# Nanobody mutants against a Streptomyces cupredoxin domain-containing protein

The starting design was a nanobody (VHH) modelled with its CDR2 and CDR3 lying across strands and neighbouring loops of a cupredoxin domain-containing protein from Streptomyces. All structures and outcomes here were computed, and none was tested experimentally.

Target sequence: MPDVSMANHAFAPAELPVLAGETVTWTNDEDGEPHTVTSDTGLWDSGVIEAGASFSRMFSAPGMFRYHCGIHPEMTGAILVT

Starting design: EVQLVESGGGLVQAGGSLRLSCAASGFTVGTNHMGWYRQAPGKQRVVVASIFTSGTTYYPDSVKGRFTISRDNAKNTVYLQMNSLKPEDTAVYYCAKIDFGEGSLDLHWGQGTQVTVSS

Backbone model:
């Protein structure tokens, strides 16, 4: 299962390729910093993910799905679904 | 006009290697997302390797560690190195230009090249 780490005010990796039907798990690996995973187009919003917590979402349709942290808008990423 | 021409397919014994080439015209491979797909008889066409504009690569588990996608931007060409080939790798292999939209994807295909792996 692909994972994205949230640390140093960044999503790592910033671009994550997956297959349609796979689930992506984001984990907040940054002590003392809350983050969100918020769709740029309003398709989802994780809400606050506290340090050490995770959020998961299945991506069923092919395409590019850009997102950001709602608390730190400079943190951006994309899921590339093929 | 976008054109993709695959070559390098053939018959190979299990355990062998092949290198496929995809010559592209009408666009620059280095600034586009590219992939290799395959279609086995009676099966759907599925991705076996992708290379993104960032240089990031992706492989499904069925080929990970055995297949490598690469590109030569000077030659406008994408390659698929296939090692440790198995009979289940027998398929028509297609090079694709992957055009991502927000929540969507369009593929431009080449004509394909046959790879046959004998036991």
């Amino acid at each position: 299962m692909p994972d994205v780490s949230m640390a140093n005010h960044a999503f790592a990796p910033a671009e994550l390729p997956v297959l349609a039907g796979e689930t992506v798990t984001w984990t907040n690996d940054e002590d003392g910093e809350p983050h969100t995973v918020t769709s740029d187009t309003g398709l989802w919003d994780s809400g606050v993910i506290e340090a050490g917590a995770s959020f998961s979402r299945m991506f069923s349709a092919p395409g590019m799905f850009r997102y950001h942290c709602g608390i730190h808008p400079e943190m951006t990423g994309a899921i590339l679904v093929t | 006009e976008v054109q993709l021409v695959e070559s390098g397919g053939g018959l190979v014994q299990a355990g062998g290697s092949l290198r496929l080439s995809c010559a592209a015209s009408g666009f620059t491979v280095g600034t586009n997302h590219m992939g290799w797909y395959r279609q086995a008889p009676g099966k759907q066409r599925v991705v076996v390797a992708s290379i993104f504009t960032s240089g990031t690569t992706y492989y499904p588990d069925s080929v990970k560690g055995r297949f490598t996608i690469s590109r030569d931007n000077a030659k406008n060409t994408v390659y698929l190195q296939m090692n440790s080939l198995k009979p289940e790798d027998t398929a028509v292999y297609y090079c694709a230009k992957i055009d991502f939209g927000e929540g969507s994807l369009d593929l431009h295909w080449g004509q394909g090249t046959q790879v046959t792996v004998s036991s």

Numbering runs sequentially along each chain, without an antibody scheme. In the binder's CDR2, Phe52, Thr56 and Tyr58 gathered around target Pro17, with Phe52 also reaching target Leu80 and Tyr58 target Leu19. In CDR3, Phe100 rested on target Gly63, Met64, Leu80 and Thr82, while Gly101 and Gly103 made backbone hydrogen bonds with target Met64. Binder Glu102 touched target Thr41 and formed a salt bridge with target Arg66, and binder Leu105 lay against target Pro62.

1. The mutation was F100S, and the predicted verdict was strongly destabilizing for binding. The ring had spanned the target surface from Met64 to Leu80, and the mutant could not be placed reliably. A small, polar serine probably left that hydrophobic patch uncovered.

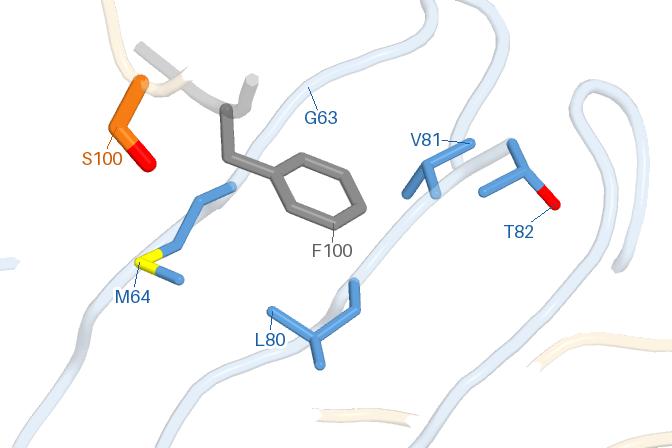
F100S laid onto the earlier pose beside target Met64, Leu80 and Thr82, with the old side chain gray, the new one orange and target residues blue. Throughout, dashed lines are the polar contacts of just the one model drawn; the text follows the consensus of the predictions, so the two can differ.

2. Following G103W, the complex showed impaired binding in the model. Glycine had bonded to the backbone of target Met64. Tryptophan may have been too bulky there, though its pose was too uncertain to tell.

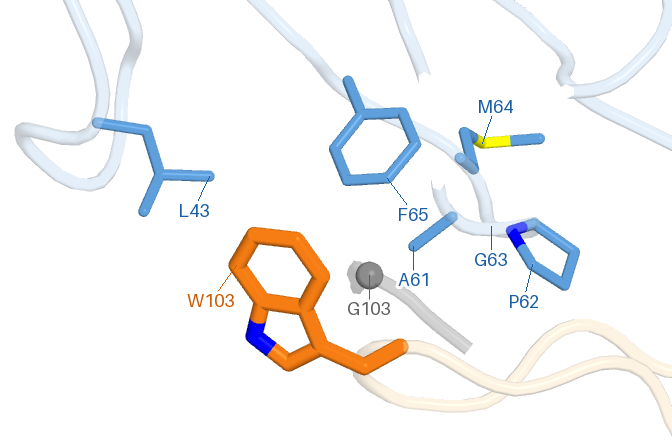
G103W near target Leu43, Met64 and Phe65.

3. The G103E and L105M mutant was compared with the starting design, and its predicted binding was judged far better, making it the incumbent. Glu103 traded the backbone bond for packing against target Leu43 and Phe65, while the longer Met105 kept target Pro62 and reached Thr82. Binder Phe52 also gained target Thr82, and binder Thr56 a hydrogen bond to target Glu15, although Gly101 lost its backbone bond and Glu102 its salt bridge. Broader packing may have outweighed those losses, but neither mutation could be credited alone.

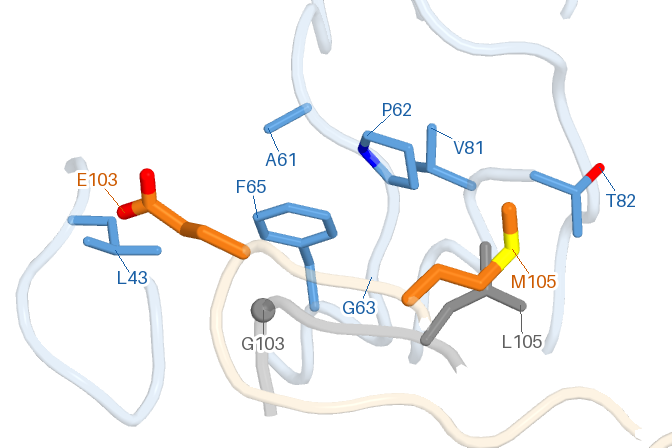
G103E and L105M with target Leu43, Pro62, Phe65 and Thr82.

4. S54K with E103W was predicted to render the binder far less potent than the incumbent. In CDR2, Ser54 had hydrogen-bonded to target Glu15, whereas lysine only leaned on it despite the opposite charge. Trp103 kept target Leu43 but lost Phe65. Either loss could have mattered.

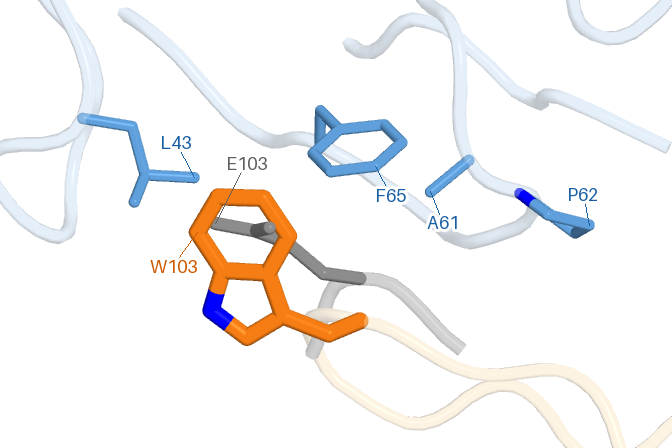
E103W beside target Leu43, Pro62 and Phe65.

5. The model indicated that Y58L strengthened the interface, and this mutant became the incumbent. Leucine kept target Pro17 and Leu19 and added Val18, suggesting that a branched aliphatic group fitted this nonpolar stretch better. Binder Glu103 gained hydrogen bonds to target Thr41 and the Met64 backbone, while those to target Glu15 and Pro62 disappeared.

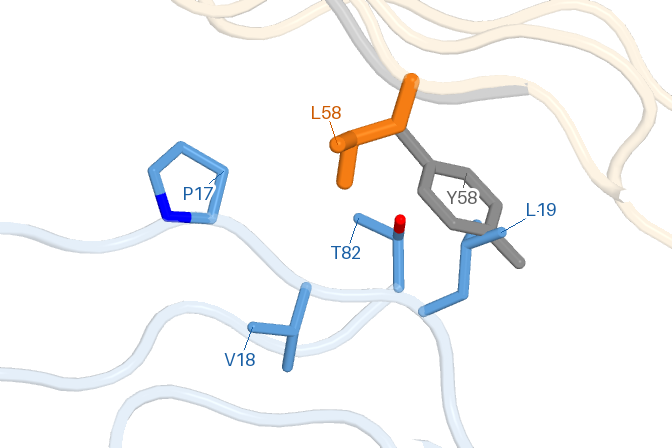
Y58L, with the old binder laid onto the new pose, beside target Pro17, Val18 and Leu19.

6. With S50L and G101Q, predicted binding weakened. In CDR2, Leu50 replaced a hydrogen bond to target Thr82 with simple packing, and binder Phe52 and Phe100 both lost that threonine. Gln101 gained a backbone bond to target Met64, but binder Glu103 stopped packing against target Thr41. Crowding by the leucine was one possible cause.

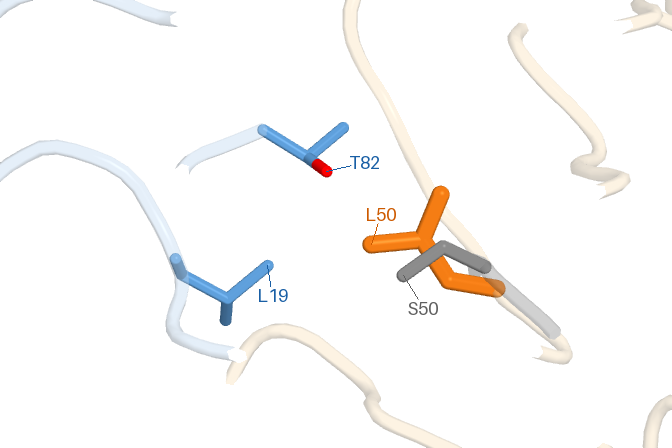
S50L near target Leu19 and Thr82.

7. For F100T, the computed verdict was strongly destabilizing for binding. Threonine retained target Met64 and Leu80 but gave up Gly63, Val81 and Thr82. New hydrogen bonds from the binder backbone to target Arg66 apparently could not make up for the missing ring and contacts lost elsewhere.

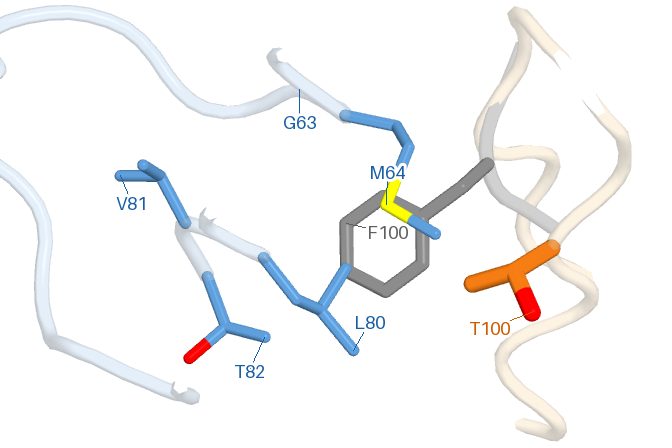
F100T with target Gly63, Met64, Leu80, Val81 and Thr82.

8. Following Y59L, modelled binding was essentially unchanged, and the incumbent stayed. Either residue at this CDR2 position only grazed target Leu19, so there was probably little to gain or lose.

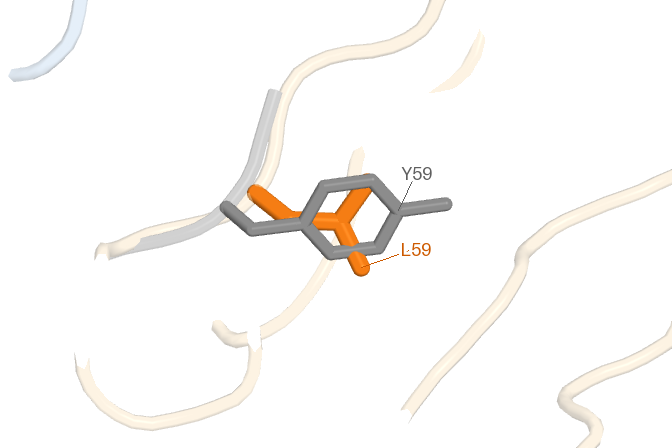
Y59L, with no target residue close enough to be drawn.

9. The T56L and F100H mutant was judged far worse than the incumbent in predicted binding. Thr56 had touched target Pro17 and Phe100 had covered the patch around target Leu80, but the mutant gave no dependable pose. Histidine's smaller, more polar ring was a plausible cause, although T56L may have contributed.

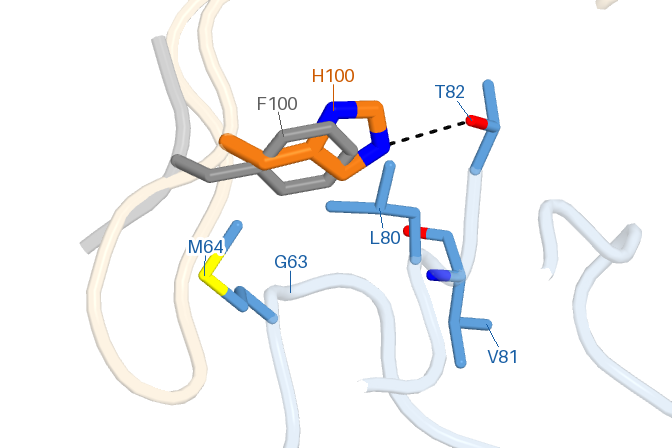
F100H near target Met64, Leu80 and Thr82.

10. S104W was expected to leave the binder about equally potent, and it was not kept. Like serine, tryptophan at this CDR3 position merely brushed target Pro62, Gly63 and Met64. Binder Gly101 regained its backbone bond to target Met64, without evident benefit.

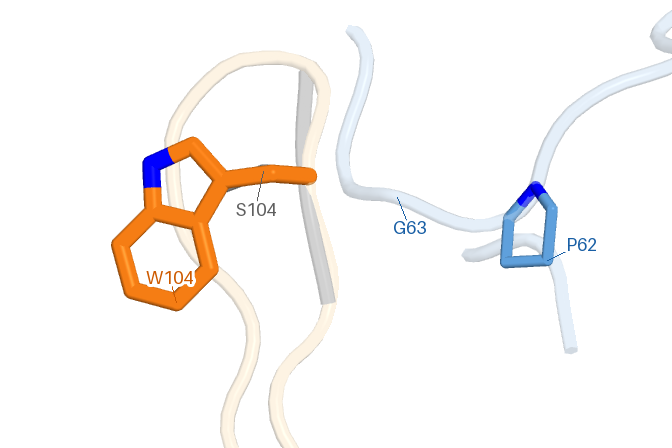
S104W beside target Pro62 and Gly63.

11. According to the model, Y59L with E103F weakened the interface. Leu59 stayed at the fringe of target Leu19. Phe103 preserved packing against target Thr41, Leu43 and Phe65 but lost the hydrogen bonds to Thr41 and the Met64 backbone. Since Y59L alone had been neutral, E103F was the likelier cause.

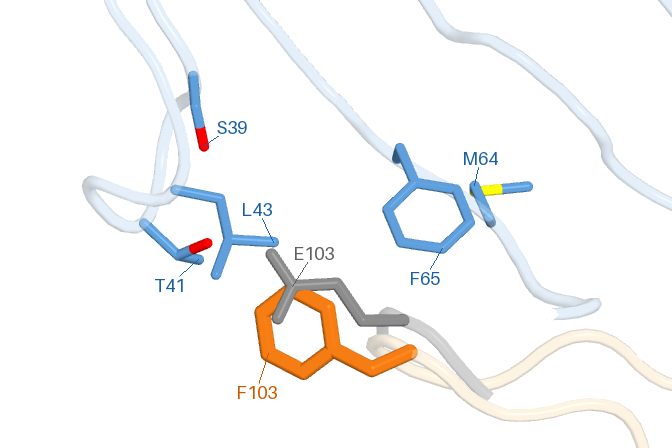
E103F with target Thr41, Leu43, Met64 and Phe65.

12. With G101R and E103G, predicted binding improved, and both were carried into a new incumbent. Arg101 made a backbone bond to target Met64, which glycine had hardly contacted, and Gly103 kept its own while shedding the glutamate's contacts. Binder Glu102 gained a hydrogen bond to the backbone of target Arg66, and binder Met105 left target Thr82. Better seating of the loop along the strand may explain the gain, but the two mutations were not separated.

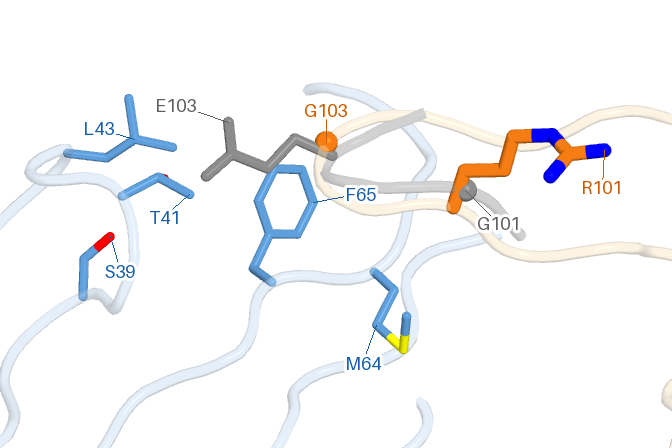
G101R and E103G near target Thr41, Leu43, Met64 and Phe65.

13. The mutation F100N was predicted to be severely destabilizing for binding. No trustworthy pose emerged. A short, polar amide was presumably a poor substitute for the ring that had covered target Met64, Leu80 and Val81.

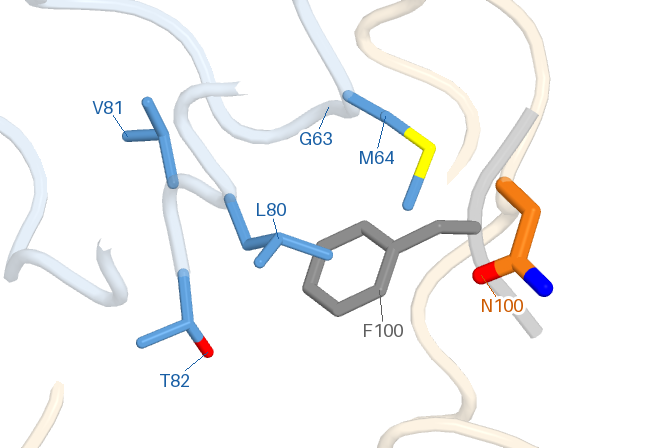
F100N beside target Met64, Leu80 and Val81.

14. Following S104T, the complex showed about the same computed binding, so serine was retained. Threonine made a backbone bond with target Met64, where serine had only skimmed the surface. The contacts did not explain why this brought no gain.

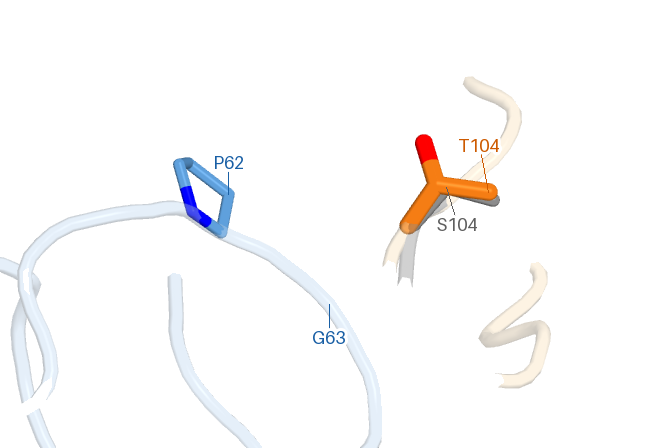
S104T near target Pro62 and Gly63.

15. The I98R and M105L mutant was set against the incumbent, and its modelled binding was judged far worse. In CDR3, Arg98 hydrogen-bonded to target Thr82, which isoleucine had scarcely reached, and binder Phe100 lost that contact. Leu105 lay against target Pro62 as methionine had. Arginine may have disturbed the ring's packing, but losing methionine could also have mattered.

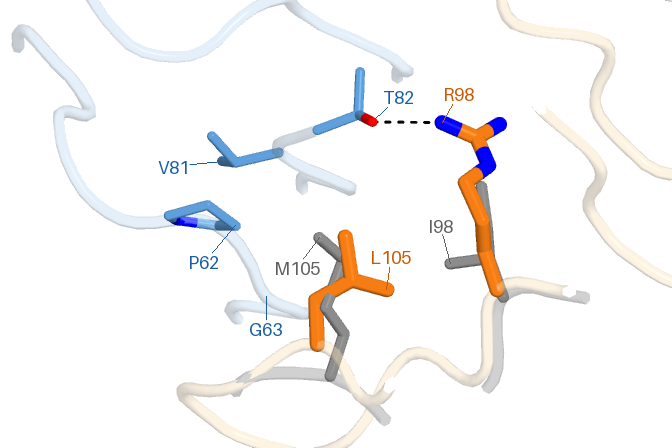
I98R and M105L with target Pro62, Val81 and Thr82.

16. F100V was predicted to make the binder far less potent. Valine held target Gly63 and Met64 but lost Leu80, Val81 and Thr82, and new contacts from binder Pro60, Ile98 and Met105 did not compensate. Hydrophobicity without the ring's reach appeared insufficient.

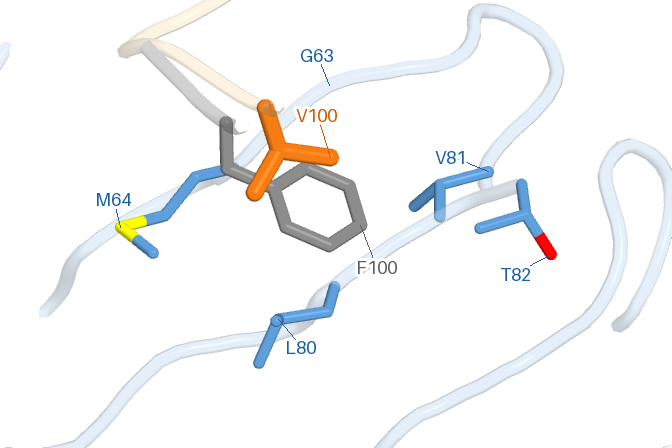
F100V beside target Gly63, Met64, Leu80, Val81 and Thr82.

17. In the model, G103Y weakened the interface. Tyrosine kept the backbone bond to target Met64, hydrogen-bonded to target Ser39 and Thr41, and packed against Thr41, Leu43 and Phe65. However, binder Glu102 lost target Thr41 and its bond to the Arg66 backbone, suggesting that the ring gained contacts at its neighbour's expense.

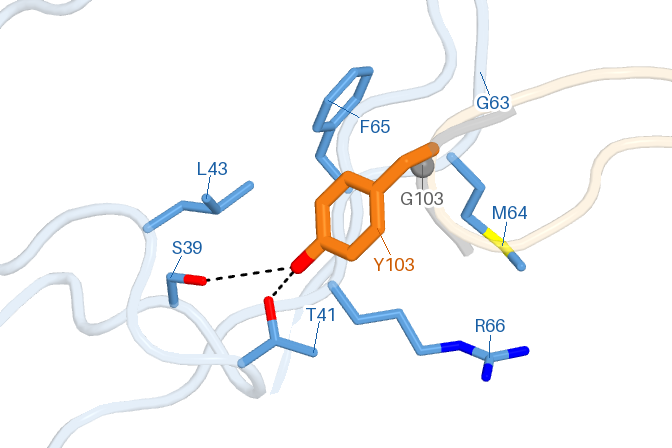
G103Y with target Ser39, Thr41, Leu43, Phe65 and Arg66.

The best design overall was mutant 12, which differed from the start by Y58L, G101R and L105M. It had a confidently modelled interface and far better predicted binding than the start.

Final design: EVQLVESGGGLVQAGGSLRLSCAASGFTVGTNHMGWYRQAPGKQRVVVASIFTSGTTLYPDSVKGRFTISRDNAKNTVYLQMNSLKPEDTAVYYCAKIDFREGSMDLHWGQGTQVTVSS

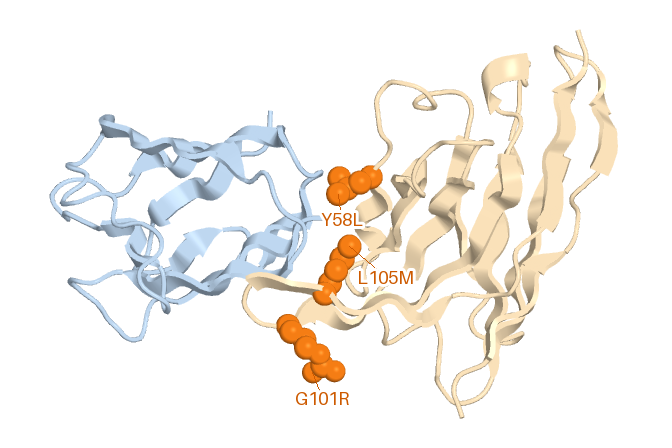
The final complex, with the target pale blue, the binder pale orange and the side chains changed by Y58L, G101R and L105M as orange spheres.

Above all, the predictions favored a large hydrophobic ring at binder position 100, covering target Gly63, Met64, Leu80, Val81 and Thr82. In CDR2, they favored leucine at 58 along target Pro17 to Leu19, beside the retained Phe52 and Thr56. The preferred CDR3 bonded to target Met64 through the backbones of Arg101 and Gly103, offered acidic Glu102 to target Arg66, and laid Met105 on target Pro62, although the support for Arg101 and Met105 came only from double mutants. Binder positions 59 and 104 tolerated the substitutions tried. The predictions argued against smaller or polar residues at binder position 100, aromatics at 103 and, less certainly, larger residues at 50 or 98 near target Thr82.